# Tuning a minibinder against a Tsukamurella tail assembly chaperone

The target, a tail assembly chaperone from Tsukamurella: MASPTKKAPAKKAPAKKAAPRTAEQRNADNVSRFAEFRARAQKIREDGSIPELKPYIVTAAELDDGIDADVVLSPPTTLAQRTALDRAIRNSDFVSIVAIMGGEGALNRMVAAFDRIADDVNDATRLFAGFGYSVVNHLNGKGAADVPGGTPAS

The starting design, a 93-residue minibinder: SKGLLALLFRIVQESGFMSPKTQRIFELLFQYLMTDDPEEAERLRREALEAIQEAIDNSKDKGSPYIQRLRRLYERLEAGDADPSDLFNIFLP

Structure prediction before any mutation:
């Protein structure tokens, strides 16, 4: 049954758009980029410093729950919000991260969406944690997506 | 719904857990679930089945929970039963 055509070049066939370097040069470059990502992520966790970024938006169309408004998770605008957010990130407290950035209404909408998708509470929790990591990576300027294991375009 | 499917795709991509080796399977599954074109769906299904089989065959740890989940995804795709829950069940820890 499976006679797939050559697919989307979705593979992370890395940096094939540029002249290839040797495998050793690519590996060394990848290690350096990963170290930079880890340092950036660790700095956020340890120092509580959050770079200014655009809001993380989940559109009404994505949620498809009958409410014609986006969920908007905004970076902190006060020191109190920033310190609370930093503590929540340090503790991987994704519930607090979403509630701080978007309010209880945003939290409730996201929880309801994941309950619709997941088969049970454990799966909903895993999906909510995945969402939390996505929000944290957004606050880090999507550094995780730039890691060469995922071949960042940087 | 297609909106929630797109959200799932974005969450898994941006969460940082996706490995390069599984990225293609994930993208094929997403495209399969999104398309309304039966011919495209069948092509994507076949392509995903091939990619999954290749990943299983190349695995050094064929008994791992991840490989067991890939075998279950293979069975679901083969039966035409794959659905949006497969996007997160396979690719989030």
């Amino acid at each position: 049954m499976a006679s797939p055509t050559k697919k989307a070049p979705a593979k992370k066939a890395p940096a094939k758009k540029a002249a290839p370097r040797t495998a050793e040069q690519r590996n060394a470059d990848n290690v350096s980029r990963f170290a930079e990502f880890r340092a950036r992520a660790q700095k956020i966790r340890e120092d509580g410093s959050i770079p200014e970024l655009k809001p993380y938006i989940v559109t009404a169309a994505e949620l498809d729950d009958g409410i014609d408004a986006d969920v908007v998770l905004s970076p902190p605008t006060t020191l109190a919000q920033r310190t609370a957010l930093d503590r929540a990130i340090r503790n991987s407290d994704f519930v607090s991260i979403v509630a701080i950035m978007g309010g209880e209404g945003a939290l409730n909408r996201m929880v309801a969406a994941f309950d619709r998708i997941a088969d049970d509470v454990n799966d909903a929790t895993r999906l909510f944690a995945g969402f939390g990591y996505s929000v944290v990576n957004h606050l880090n300027g999507k550094g995780a997506a730039d890691v060469p294991g995922g071949t960042p375009a940087s | 719904s297609k909106g929630l499917l797109a959200l799932l795709f974005r969450i898994v991509q941006e969460s940082g857990f996706m490995s390069p080796k599984t990225q293609r399977i994930f993208e094929l599954l997403f495209q399969y679930l999104m398309t309304d074109d039966p011919e495209e769906a069948e092509r994507l299904r076949r392509e995903a089945l091939e990619a999954i089989q290749e990943a299983i065959d190349n695995s050094k740890d064929k008994g791992s929970p991840y490989i067991q989940r890939l075998r279950r995804l293979y069975e679901r795709l083969e039966a035409g039963d794959a659905d949006p829950s497969d996007l997160f069940n396979i690719f989030l820890p």

The site on the target combined a strand (Tyr56 to Val58), the stretch from Ala61 to Asp64, and a largely helical surface from Met110 to Asn137. The binder approached it with its first helix, the following loop, its fifth helix and its tail. Each variant was built on the parent, the best design up to that point.

All structures and binding effects here are model predictions, not experimental findings.

## 1. p.Gln13Val + p.Ala82Lys + p.Asn89Ser

Together, p.Gln13Val + p.Ala82Lys + p.Asn89Ser made predicted binding weaker. Binder positions 13 and 82 made no steady contact before or after, and Ser89, like Asn89, only grazed target Asp123 and Arg126. The binder shifted, pulling its Phe88 off target Ala118, Asp123 and Leu127 and bringing its Asp83 and Asp86 near target Asp119. Lost packing and charge repulsion may both have hurt.

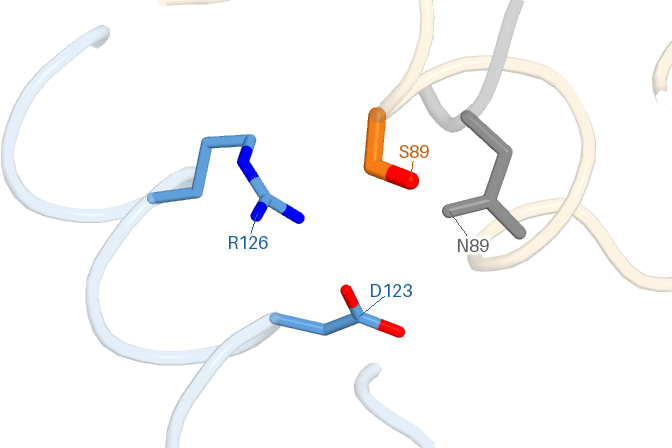
p.Asn89Ser beside target Asp123 and Arg126, with the old side chain gray, the new one orange and target residues blue. Throughout, dashed lines are the polar contacts of just the one model drawn; the discussion ignores those that don't recur across predictions.

## 2. p.Gln13Val

With p.Gln13Val alone engineered into the binder, the target was predicted to find it a far looser partner. No reliable pose emerged. Gln13 had no steady target contact, so the interface offered no explanation, although valine is generally less comfortable in a helix.

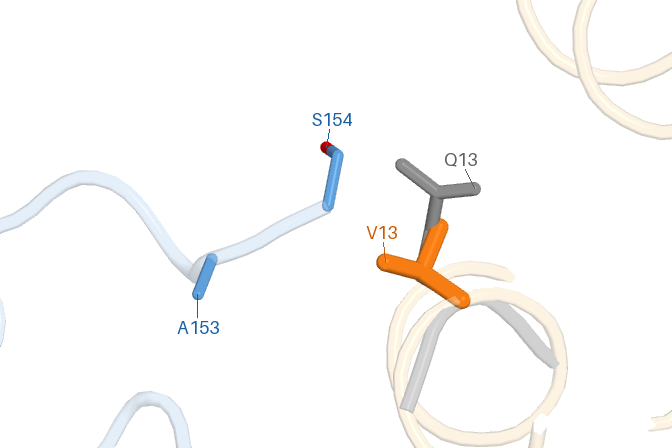
p.Gln13Val with target Ala153 and Ser154.

## 3. p.Leu5Ile + p.Ile11Thr + p.Asp86Arg

Relative to the parent, p.Leu5Ile + p.Ile11Thr + p.Asp86Arg probably bound better, by prediction, and became the new parent. In the fifth helix, Arg86 formed a salt bridge with target Asp119, where Asp86 had made no steady contact. In the first, Thr11 kept isoleucine's packing on target Gly130 and Phe131 but not Phe114, and Ile5 brushed target Ile117. Binder Phe88 again lost its packing. The charge pairing was a plausible cause, but was never tested alone.

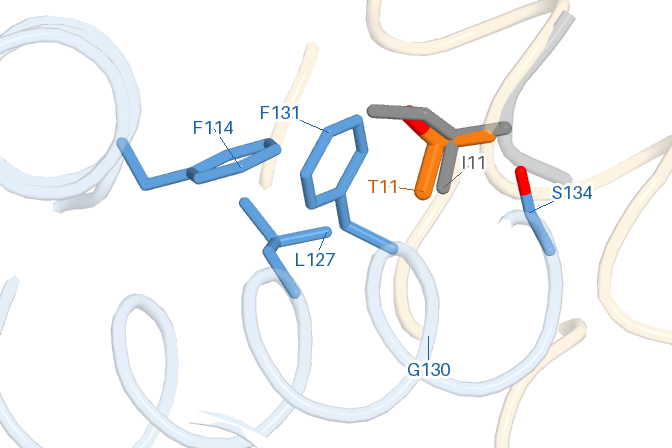
p.Ile11Thr among target Phe114, Leu127, Gly130, Phe131 and Ser134.

## 4. p.Ser19Asp + p.Asn89Ser

Benchmarked against the parent, p.Ser19Asp + p.Asn89Ser ranked about equally for predicted binding and was not kept. Loop position 19 stayed out of contact. In this parent, Asn89 hydrogen-bonded to target Asp123 and packed against it, Arg126 and Leu127; serine barely reached the first two. A new hydrogen bond from binder Ser85 to the backbone of target Ile117 may have compensated.

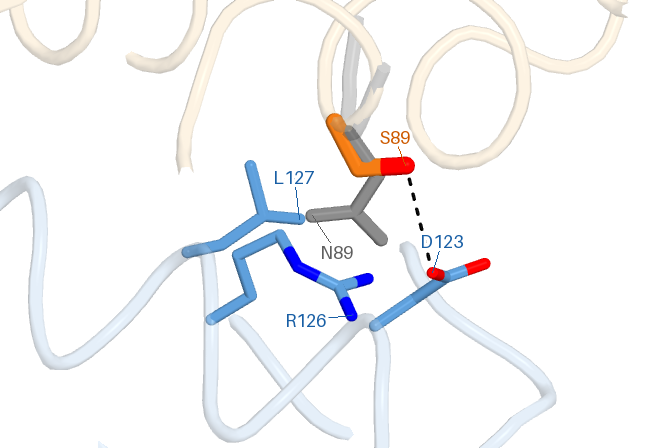
p.Asn89Ser near target Asp123, Arg126 and Leu127, with the old binder laid onto the new pose.

## 5. p.Gly3Leu + p.Pro20Lys

In the p.Gly3Leu + p.Pro20Lys variant, the binder's modelled hold on the target was far weaker, with no trustworthy pose. Gly3 had lain just within reach of target Ala61 and Glu62, where leucine may have been too bulky. Pro20 had no steady contact, but removing it could have disturbed the second helix.

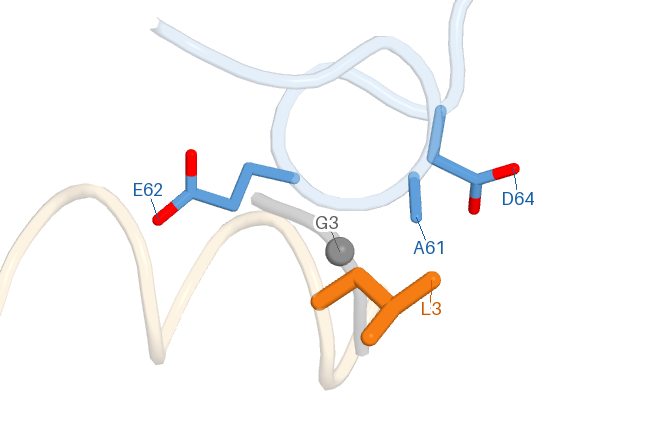
p.Gly3Leu beside target Ala61, Glu62 and Asp64.

## 6. p.Ala6Arg + p.Ser85Ala

It seemed that p.Ala6Arg + p.Ser85Ala favored predicted binding, and both were carried forward. Position 6 made no steady contact either way. Ser85 had packed on target Ala118, and Ala85 reached Ile117 as well. A methyl group may have suited that nonpolar patch better than a hydroxyl, and both new residues are good helix formers.

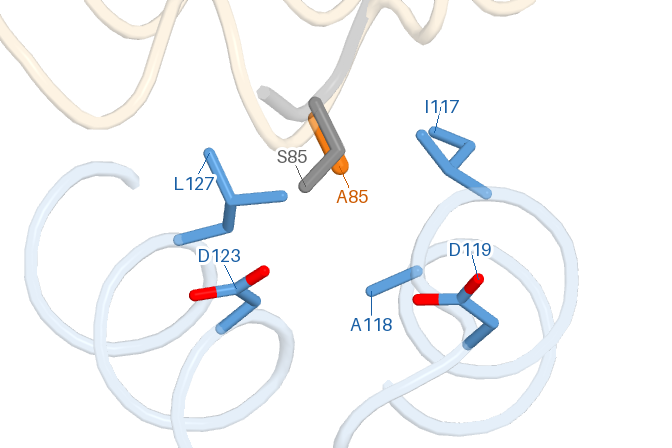
p.Ser85Ala with target Ile117, Ala118, Asp119, Asp123 and Leu127.

## 7. p.Leu7Asn + p.Ser64Asn

The pair p.Leu7Asn + p.Ser64Asn made computed binding far weaker and left no dependable pose. Leu7 had packed against target Val58, while Ser64 sat in a loop without steady contact. Putting a polar amide at a hydrophobic contact was the likelier cause.

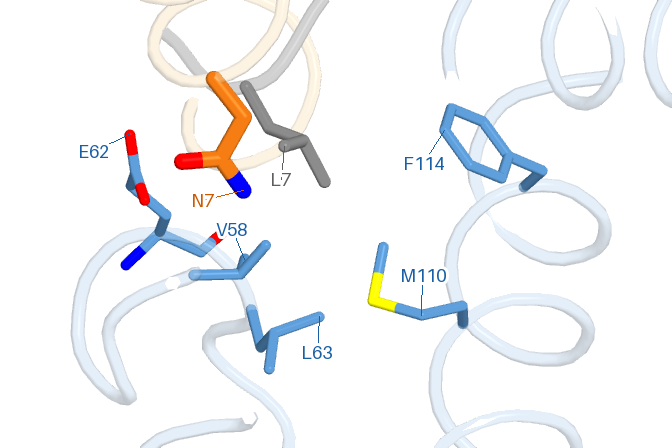
p.Leu7Asn near target Val58, Met110 and Phe114, with the variant laid onto the earlier pose.

## 8. p.Gly3Ser + p.Lys21Glu + p.Tyr66Leu

Given p.Gly3Ser + p.Lys21Glu + p.Tyr66Leu, the target was expected to find the binder an essentially unchanged partner, so the parent stayed. Ser3 went beyond glycine's light touch, hydrogen-bonding to the backbone of target Ala61 and packing on Glu62 and Asp64. However, binder Ser1 and Leu4 lost hydrogen bonds to target Asp64 and Glu62, and binder Leu7 left target Val58, perhaps cancelling the gain. Positions 21 and 66 stayed off the interface.

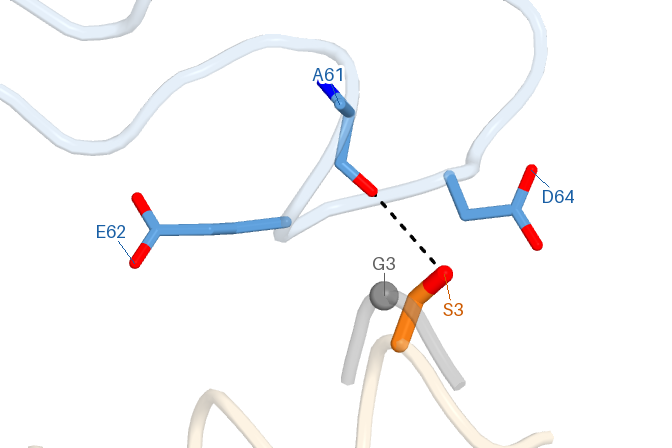
p.Gly3Ser beside target Ala61, Glu62 and Asp64.

## 9. p.Lys60Glu + p.Asp83Ser

Compared with the parent, p.Lys60Glu + p.Asp83Ser was predicted to bind better, and took its place. Asp83, in a binder loop, had sat near the like charge of target Asp119. Ser83 hydrogen-bonded to that residue instead, and binder Arg86 gained packing on it. Relieving repulsion likely helped, though position 60, despite making no steady contact, could have contributed.

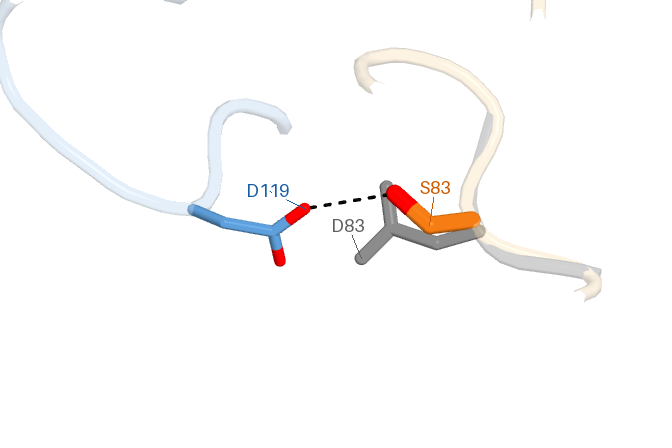
p.Asp83Ser beside target Asp119, with the old binder laid onto the new pose.

## 10. p.Arg6Glu + p.Phe30Trp

Against the parent, p.Arg6Glu + p.Phe30Trp ranked far lower for predicted binding. The pose moved, but neither position touched the target steadily before or after, so contacts did not explain the drop.

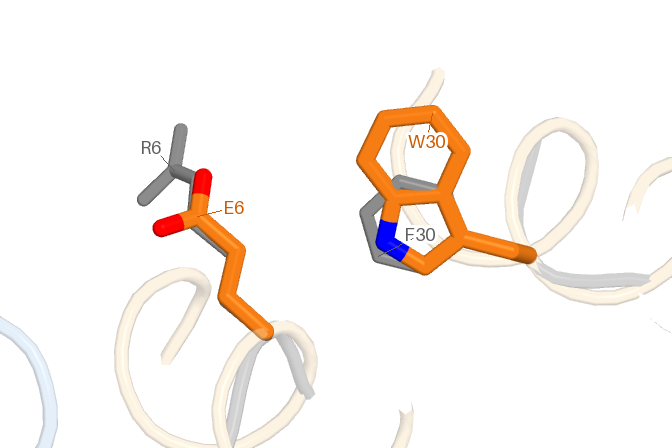
p.Arg6Glu + p.Phe30Trp, with the old binder laid onto the new pose and no target residue close enough to draw.

## 11. p.Leu4Asn + p.Arg6Ser + p.Glu14Ser

With p.Leu4Asn + p.Arg6Ser + p.Glu14Ser, the binder's computed grip was weaker. Leu4 had packed on target Leu63, Arg116 and Ile117. Asn4 kept only Ile117 of these, while adding hydrogen bonds to the backbone of target Glu62 and Leu63. Ser6 grazed target Glu62, and Ser14 lost glutamate's hydrogen bond to target Tyr56. Binder Leu7, Arg10 and Phe17 lost packing too, so the new polar contacts apparently could not repay the losses.

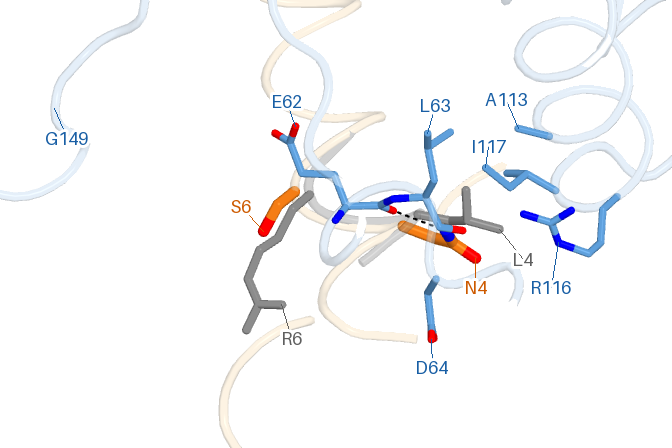
p.Leu4Asn + p.Arg6Ser near target Glu62, Leu63, Arg116 and Ile117.

## 12. p.Phe88Leu + p.Asn89Ser

Placed in the parent, p.Phe88Leu + p.Asn89Ser appeared unfavorable to modelled binding. Position 88 had no steady contact with either side chain. Ser89 kept the hydrogen bond to target Asp123 but lost asparagine's packing on Asp123, Arg126 and Leu127, presumably because it was shorter.

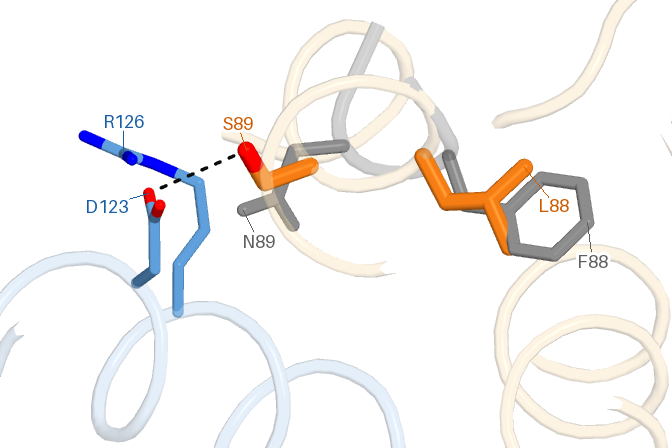
p.Phe88Leu + p.Asn89Ser near target Asp123 and Arg126, with the old binder laid onto the new pose.

## 13. p.Asn89Ser

On its own, p.Asn89Ser made predicted binding far weaker. The packing and the hydrogen bond to target Asp123 gave way to a backbone hydrogen bond with Arg126. Binder Phe17 and Leu92 also came off target Tyr133 and Gly130. Asn89 seemed to anchor this parent, although serine had been tolerated in variant 4, with an earlier parent and an accompanying replacement.

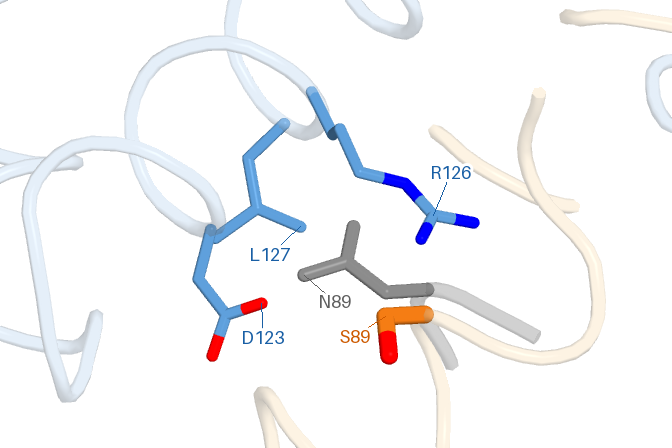
p.Asn89Ser beside target Asp123, Arg126 and Leu127.

## 14. p.Phe17Leu + p.Asn58Asp + p.Asn89Ala

Once p.Phe17Leu + p.Asn58Asp + p.Asn89Ala was built in, the target was predicted to find the binder a much looser partner. Leu17 lost phenylalanine's packing on target Tyr133, and Ala89, lacking a polar side chain, merely skimmed target Asp123 and Arg126. Position 58 stayed out of contact. Either loss could have driven the decline.

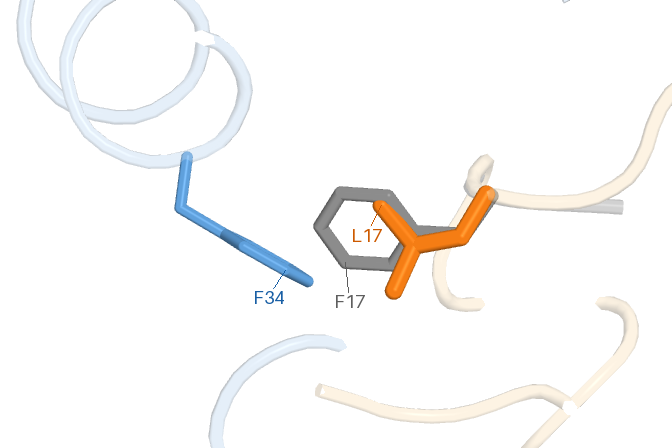
p.Phe17Leu with target Phe34, the old binder laid onto the new pose.

## 15. p.Leu8Ala

Relative to the parent, p.Leu8Ala probably bound better in the model, and was adopted. Leu8, in the first helix, had packed on target Phe114, Ile117 and Leu127, whereas alanine met only Ile117. The binder resettled: its Leu7 moved from target Val58 onto Met110 and Phe114, and its Ala85 gained packing on target Ile117, though its Ser83 lost the hydrogen bond to target Asp119. The smaller side chain may have let the helix seat better.

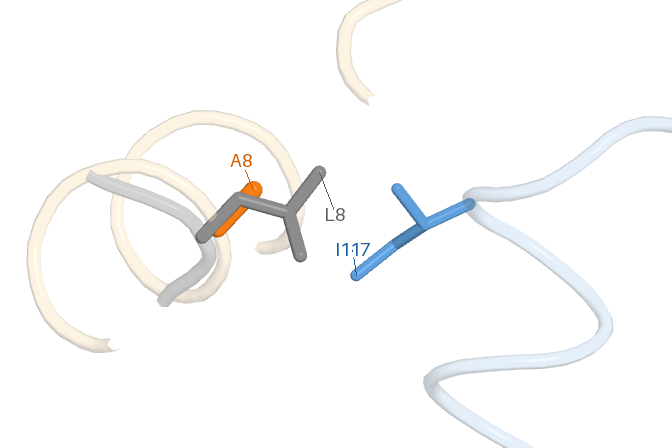
p.Leu8Ala beside target Ile117, with the old binder laid onto the new pose.

## 16. p.Gly16Ile + p.Gln23Asp

Set against the parent, p.Gly16Ile + p.Gln23Asp ranked lower for computed binding. Gly16 had lightly touched target Asn137, Ile16 brushed target Gly150 instead, and position 23 made no steady contact. Binder Phe17 and Leu92 lost their packing on target Tyr133 and Gly130. The loop may have needed glycine's flexibility.

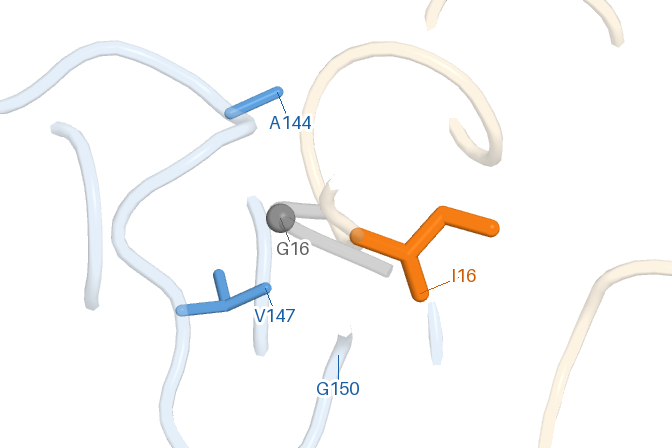
p.Gly16Ile near target Ala144, Val147 and Gly150, with the old binder laid onto the new pose.

## The final design

Variant 15 was the overall best, with a confidently modelled interface and far better predicted binding than the start. It carried p.Leu5Ile + p.Ala6Arg + p.Leu8Ala + p.Ile11Thr + p.Lys60Glu + p.Asp83Ser + p.Ser85Ala + p.Asp86Arg.

Its sequence: SKGLIRLAFRTVQESGFMSPKTQRIFELLFQYLMTDDPEEAERLRREALEAIQEAIDNSEDKGSPYIQRLRRLYERLEAGDASPARLFNIFLP

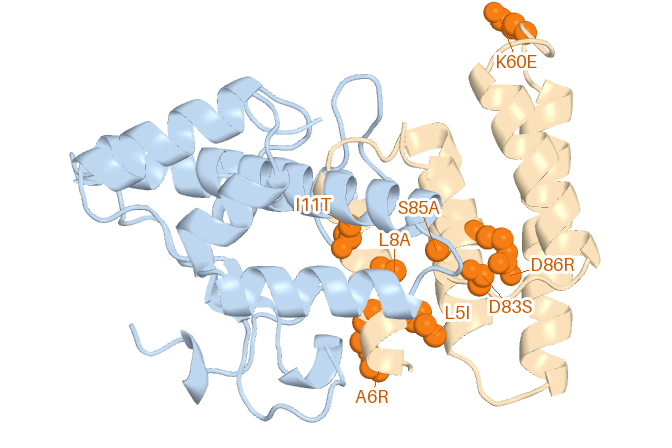
The final complex, with the target pale blue, the binder pale orange and side chains that differ from the start as orange spheres.

## What this target wants

The predictions favored a first helix with hydrophobic Leu4 and Leu7 against the target's patch around Leu63, Met110, Phe114 and Ile117, a small Ala8 beside them, and Thr11 over target Gly130 and Phe131. Long polar side chains flanked this core: binder Arg10 paired with target Glu62, and binder Glu14 hydrogen-bonded to target Tyr56 and Ser134. The binder's aromatic Phe17 rested on target Tyr133.

Around the fifth helix, they favored neutral Ser83 and positive Arg86 near target Asp119, small nonpolar Ala85 against target Ile117 and Ala118, and Asn89 to bond with target Asp123 while packing on Arg126 and Leu127, which binder Leu92 also covered.

They argued against acidic residues near target Asp119, shortening binder Asn89, and valine at binder position 13. Polar residues at binder positions 4 and 7 and bulk at 3 and 16 also looked best avoided, though these were only tried alongside other replacements.